Side-chain swaps in a minibinder against a Brevibacillus chemotaxis protein

Target, a chemotaxis protein from Brevibacillus (possibly a single domain): MNPIYFAYAQAVAKIGGAIRETANKYGEISSCKPETIDDIRAMKEGYQQLLKEFKSQKAELNSITAPGIVENEHAQLVNIFSEYIQATQSLINSLDIDNLKADTTMFEGGLEKQRLASAKIVAITKVMAEKLSK

Starting binder: MKELIEELAKYVLGSSELIAPAGYFLELVFGGYFTEEIVEAFEKIFKESEKREQKRYREFFKKLAEELENKN

Co-folded model of the target and the binder:
Amino acid sequence: MNPIYFAYAQAVAKIGGAIRETANKYGEISSCKPETIDDIRAMKEGYQQLLKEFKSQKAELNSITAPGIVENEHAQLVNIFSEYIQATQSLINSLDIDNLKADTTMFEGGLEKQRLASAKIVAITKVMAEKLSK
Amino acid sequence: MKELIEELAKYVLGSSELIAPAGYFLELVFGGYFTEEIVEAFEKIFKESEKREQKRYREFFKKLAEELENKN
Repeated sequence: MNPIYFAYAQAVAKIGGAIRETANKYGEISSCKPETIDDIRAMKEGYQQLLKEFKSQKAELNSITAPGIVENEHAQLVNIFSEYIQATQSLINSLDIDNLKADTTMFEGGLEKQRLASAKIVAITKVMAEKLSK
Repeated sequence: MKELIEELAKYVLGSSELIAPAGYFLELVFGGYFTEEIVEAFEKIFKESEKREQKRYREFFKKLAEELENKN
């Protein structure tokens, strides 16, 4: 493999692993069974902290200089991950804990955008890998 | 109350489970495991996971709508 392509691939693979680890922590919080409003507040605070991790991973991804053959796809990957982050923020913001309310439209929209962004990451990854392997 | 709190937590604090496999696919593929078997496995995971999430959320919204009707 071209050394420049290999170094790029290793950097992106590391960030993919970090995203997986942060996502697993997010899922662990979601598996808790809150019994009080304070439990729900703690869960929301945990999600906001993990969202900071996602934002850091986006910044790290954006700092990588992509080879010219995948320059556009790399920029798309950064933008797609930004869409995931924004959708996640919308889910967190849909909760009005003080009034025991949820913004159903914001919640449903955020989930749909999360699903679309996650699928787009897989799709763009295939394209990038195909280009780099040729 | 406890049941409503649990429903609100699942509804409001829920997220798509698909970002973890998306991150893993990125990790594996750029880590040198770009094969037809890996691609097919992950595409299947996404298809099955999306169906489970859609079913879960349809059931949640149905229950919420019923509770709102009972409040007048």

Every structure and binding outcome here was predicted by computer, and none was measured.

1. The first variant combined L13Y and I19W. Binder L13 had touched target M43, while binder I19 had sat among target I19, A23 and Y84. By the model, the variant was far less likely to bind than the starting design, which remained the parent sequence. No reliable pose emerged. Either larger ring may have crowded its site.

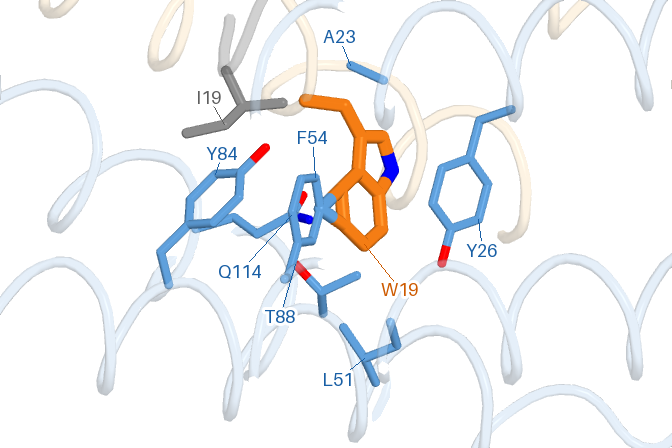
Binder swap I19W near target A23, F54 and Y84, with the old side chain gray, the new one orange and target residues blue. Dashes in these pictures mark polar contacts in a single prediction; some don't hold up in repeat predictions, and the text doesn't count them.

2. L26M in binder helix 2 came with Y57R in helix 3. L26 had rested against target V12, G16, L77 and T125, and Y57 against target L111. Predicted binding became far more likely, and this variant became the parent sequence. M26 touched target G16, I19, I121 and T125, and R57 stayed on L111. The pose shifted, bringing binder Y11 to target R20 and N24 and binder E17 to target Y26. Flexible methionine may have eased this reseating, but neither swap was tested alone.

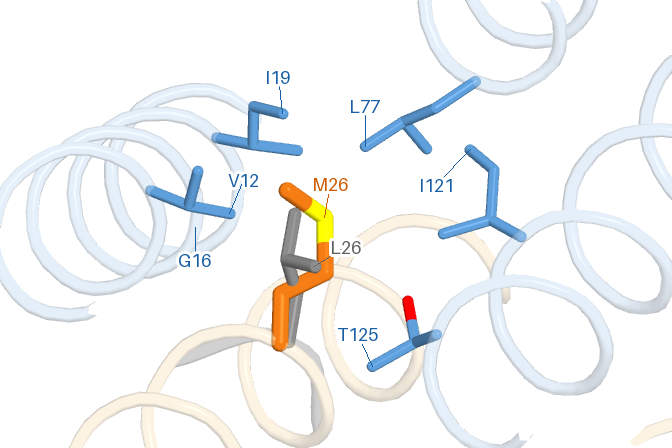
Binder swap L26M with target V12, G16, I19, L77, I121 and T125.

3. F25H and E43G were made together. Binder F25 had covered target V122, T125 and K126, and binder E43 had formed a salt bridge with that same lysine. The model rated this variant far less likely to bind than the parent sequence and could not place it confidently. Histidine offered less hydrophobic surface, while glycine removed the charge pair and may have loosened helix 3.

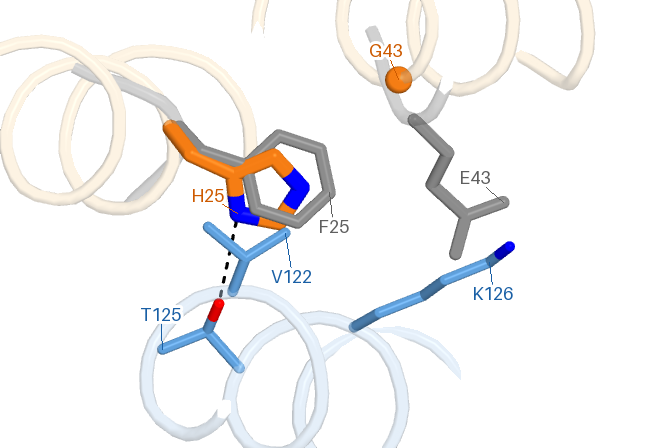
Binder swaps F25H and E43G with target V122, T125 and K126.

4. R57D and R58Y replaced adjacent binder arginines. Both had touched target L111, and R58 had also paired with target E108. The modelled chance of binding fell sharply. D57 formed a salt bridge with target R115, Y58 found no lasting partner, and the pose moved, separating binder Y11 from target R20 and N24. The new charge pair apparently could not replace what the arginines had supplied.

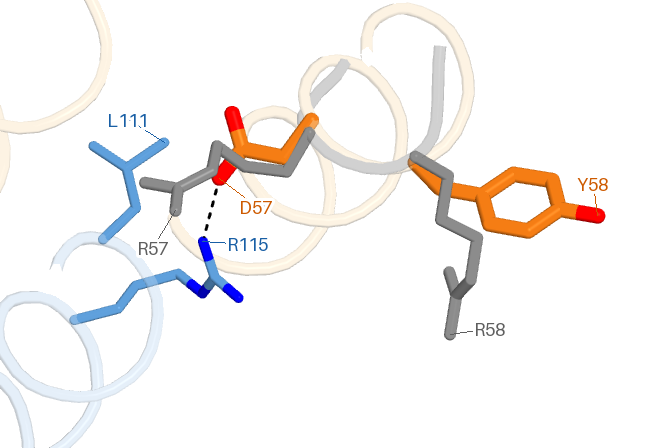
Binder swaps R57D and R58Y near target L111 and R115, with the old binder overlaid on the new pose.

5. A20W and L64W introduced two tryptophans. Binder A20 had only grazed target R20, A23 and N24, whereas binder L64 had nestled against target P34, M43 and L95. This variant was far less likely to bind, by the model. W20 pressed on the residues alanine had grazed, but W64 left the leucine's site for target T104 as the binder shifted. The added bulk probably disturbed the fit at one or both positions.

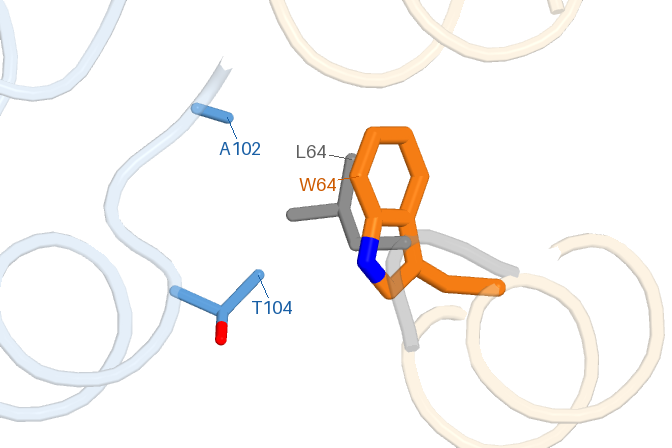
Binder swap L64W near target A102 and T104, with the old binder overlaid on the new pose.

6. F30W was paired with E69L. Binder F30 had lain among target A9, V12, A13, T125, M128 and L132. Binder E69 had touched target K101 and hydrogen-bonded to the backbone of A102. Binding was predicted to be much less likely, and no dependable pose was found. Tryptophan may have been too large for the phenylalanine's pocket, and leucine could not make the glutamate's hydrogen bond.

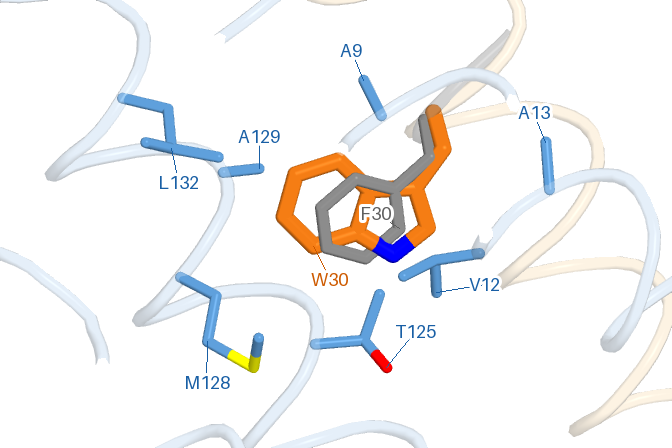
Binder swap F30W with target A9, V12, A13, T125, M128, A129 and L132.

7. I19F and F61M added one ring and removed another. Binder I19 had touched target I19, A23, F81 and Y84, and binder F61 had covered target L95, A102, T104 and F107. The model judged the variant less likely to bind. F19 reached target F54 and I121, but M61 kept only L95 and F107, and binder R58 lost its salt bridge to target E108. Thinner packing along helix 3 may have outweighed any benefit at position 19.

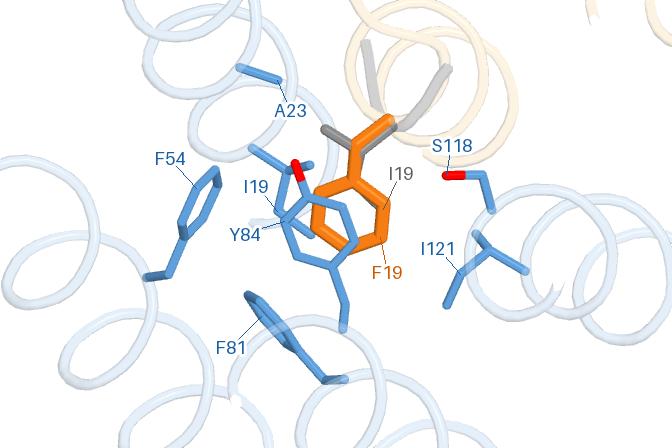
Binder swap I19F among target I19, A23, F54, F81, Y84, S118 and I121.

8. R57E alone reversed the charge of a binder residue that had leaned on target L111. Against the parent sequence, it was far less likely to bind in the model. E57 kept L111 and gained a salt bridge to target R115, yet the pose shifted and binder Y11 and E17 lost their contacts with target R20, N24 and Y26. As in variant 4, an acid here may have drawn the binder toward R115 at the expense of its seating elsewhere.

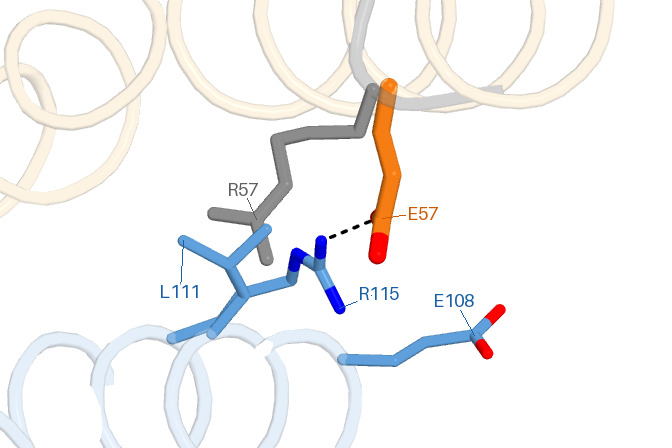
Binder swap R57E near target E108, L111 and R115, with the old binder overlaid on the new pose.

9. E50Q neutralized a binder glutamate that had formed a salt bridge with target R115. The variant was more likely to bind, by the model, and took over as the parent sequence. Q50 only brushed target R115 and S118. Farther away, binder S16 met target G27, and binder E17 gained contact with target A23 and a hydrogen bond to Y84. Releasing the charge pair may have let that loop settle, although the local contacts alone did not explain the gain.

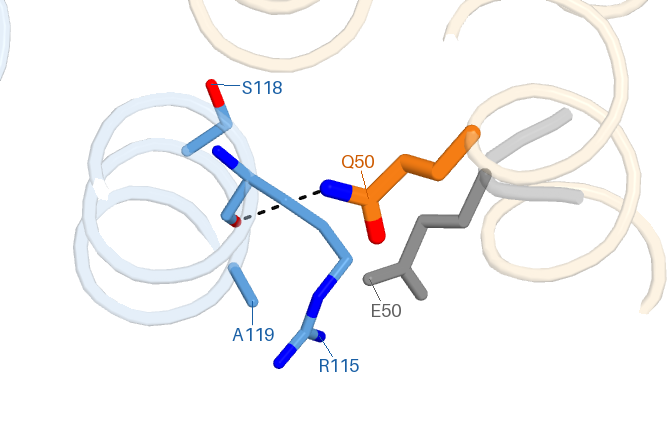
Binder swap E50Q with target R115, S118 and A119.

10. L4K was combined with E67I. Binder L4 had made no persistent contact with the target, and binder E67 had skimmed target P34, E35, I37 and I40. The predicted likelihood of binding rose, and both swaps entered the parent sequence. K4 also stayed clear of the target. I67 lay against target P34, E35, T36 and I40, and binder L68 gained target I37. Replacing an acid near E35 with a hydrophobic side chain was the likelier cause, though it was not isolated.

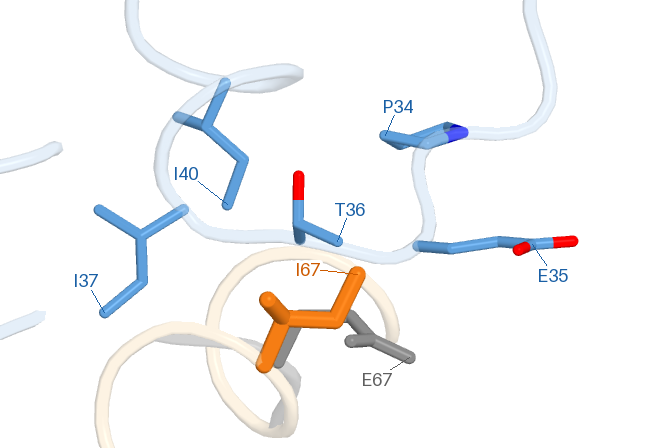
Binder swap E67I with target P34, E35, T36, I37 and I40.

11. E17L and F60Y came next. Binder E17 had touched target A23 and Y26 and hydrogen-bonded to Y84 and Q114, while binder F60 had rested on target S30, P34 and M43. The model found this variant far less likely to bind. Y60 kept its neighbors and added hydrogen bonds to the target backbone at S30 and C32. L17 kept its packing but lost the hydrogen bonds, and adjacent binder L18 lost its own to target S118. Weaker anchoring of this loop probably dominated.

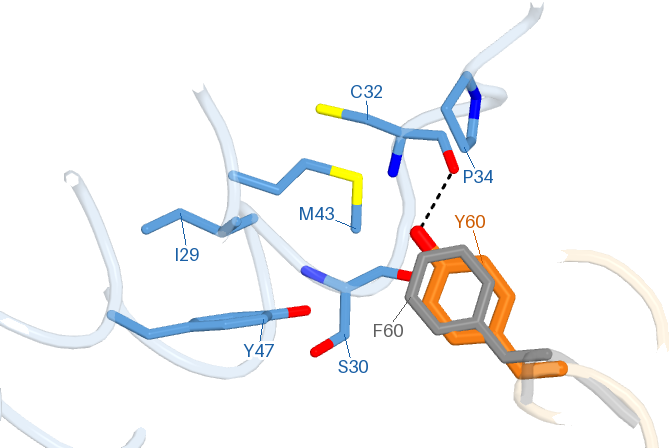
Binder swap F60Y with target I29, S30, C32, P34, M43 and Y47.

12. Y11I was made with E17M. Binder Y11 had lain on target R20 and N24, hydrogen-bonding to the latter, and binder E17 had bonded to target Y84 and Q114. Binding became less likely, by the model. I11 scarcely reached R20, while M17 touched target A23, Y26, F54 and Y84. Both positions gave up hydrogen bonds, a loss that methionine's extra packing may have partly offset.

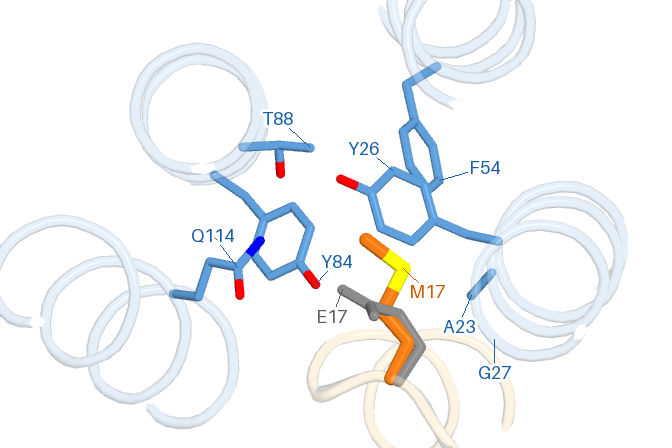
Binder swap E17M with target A23, Y26, G27, F54, Y84, T88 and Q114.

13. F30L and F34I exchanged two binder rings for aliphatic side chains. F30 had occupied the pocket running from target A9 to L132, and F34 had covered target A129 and E130. The result was a steep drop in the predicted chance of binding. L30 gained A129 but lost target M128 and L132, and I34 hardly touched A129. The smaller side chains probably left this end of the interface underfilled.

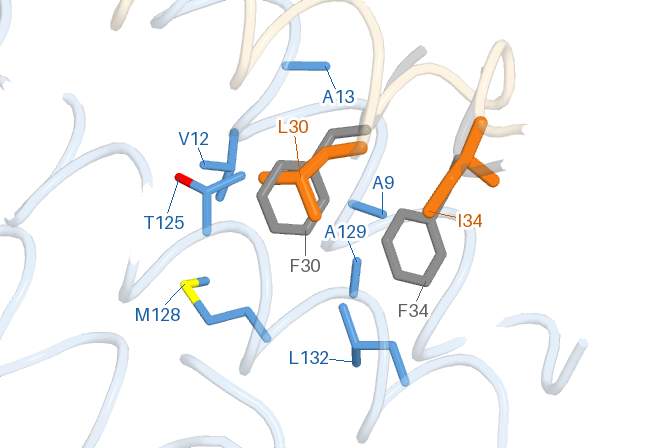
Binder swaps F30L and F34I with target A9, V12, A13, T125, M128, A129 and L132.

14. E17Q and E69P replaced two binder glutamates. E17 had hydrogen-bonded to target Y84 and Q114, and E69 to the backbone of target A102. By the model, the pair made binding far less likely. Q17 still touched target A23 and Y26 but kept neither hydrogen bond, suggesting that the carboxylate itself mattered. P69 touched target L100 instead of bonding to A102, and may also have distorted the end of helix 3.

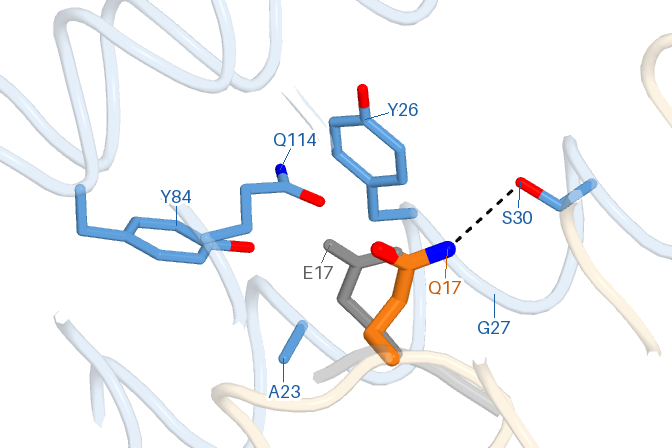
Binder swap E17Q with target A23, Y26, G27, S30, Y84 and Q114.

15. L68E changed a binder leucine that had been surrounded by target I37, L95, I97, L100 and K101. This variant was less likely to bind than the parent sequence, according to the model. E68 held no stable contact, and the binder moved, pulling its Y11 off target R20 and N24. A charge was probably unwelcome in so hydrophobic a patch.

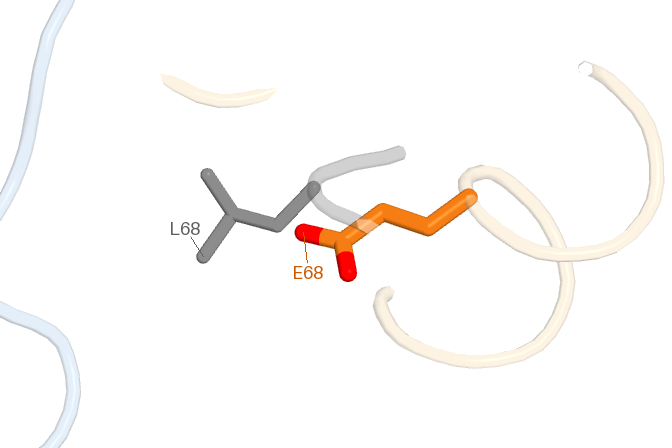
Binder swap L68E, with the old binder overlaid on the new pose and no target residue near enough to draw.

16. E17L returned, this time with F34L. Binder E17 had bonded to target Y84 and Q114, and binder F34 had lain over target A129 and E130. The model put the chance of binding far lower. L17 retained only its packing on target A23 and Y26, L34 made no lasting contact, and binder I19 slipped from target F81 and I121. Both the loop anchor and the ring's coverage were gone, and either could have been responsible.

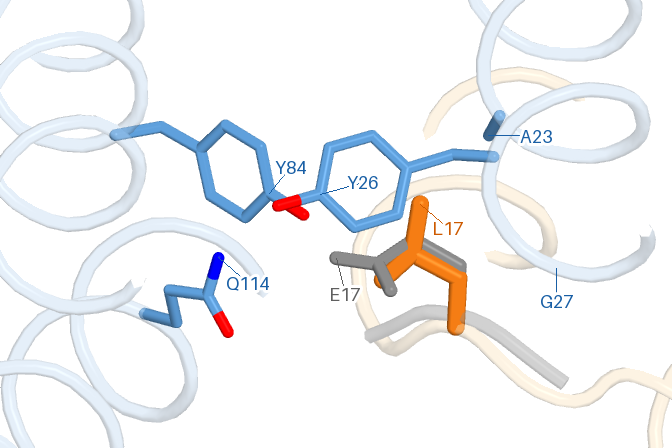
Binder swap E17L with target A23, Y26, G27, Y84 and Q114.

17. F30V was tested alone, at the binder position that had touched target A9, V12, A13, T125, M128 and L132. It left the design far less likely to bind, by the model. V30 reached only A9, and binder Y11 lost target N24. Valine was apparently too short to fill the pocket, so this swap tied a large loss directly to position 30.

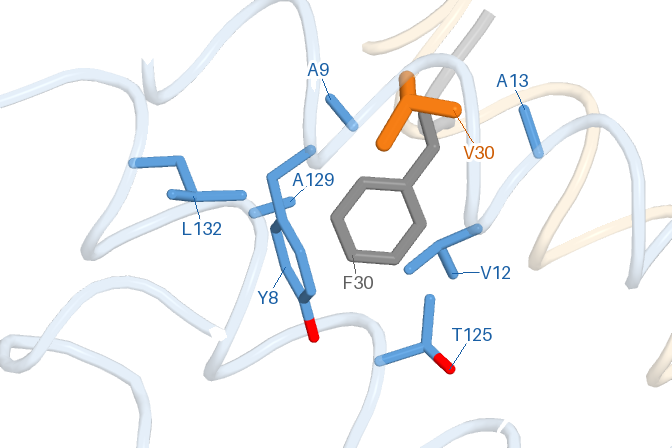
Binder swap F30V with target Y8, A9, V12, A13, T125, A129 and L132.

The best design was variant 10, carrying L4K, L26M, E50Q, Y57R and E67I. By the model, it was far more likely to bind than the starting design, and its interface was predicted with confidence.

Final binder: MKEKIEELAKYVLGSSELIAPAGYFMELVFGGYFTEEIVEAFEKIFKESQKREQKRRREFFKKLAEILENKN

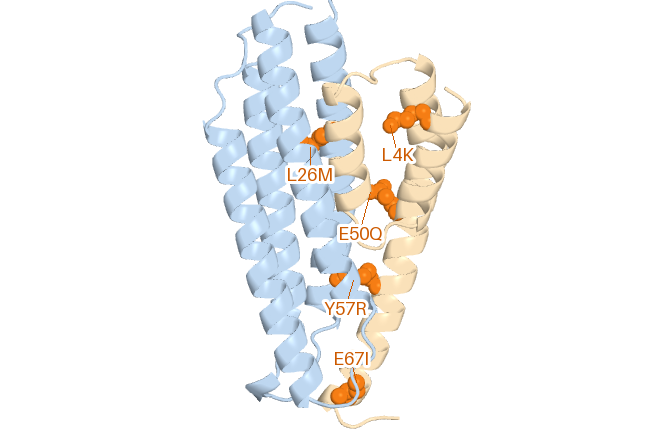
The final complex, with the target pale blue, the binder pale orange and side chains that differ from the start shown as orange spheres.

The predictions favored closely fitted hydrophobic side chains along binder helix 2: phenylalanine at 30 between target V12 and L132, isoleucine at 19 against target F81 and Y84, methionine at 26 by target I121, and phenylalanine at 25 over target V122. The ring of binder F34 extended this surface to target A129. On helix 3, they favored nonpolar binder F61, L64, I67 and L68 across the target patch containing P34, I40, L95 and F107. Single swaps supported F30 and L68, while evidence for the others came from paired swaps.

Among polar contacts, the favored designs kept binder E17 bonded to target Y84 and Q114, Y11 to target N24, and E69 to the target backbone at A102. They also kept binder E43 paired with target K126 and R58 with target E108. Near target R115, the model preferred glutamine at binder position 50 and arginine at 57 over acids, even though those acids formed salt bridges. The predictions argued against shrinking F30, placing a charge at 68, giving up the carboxylate at 17, or putting tryptophan into sites that were already filled.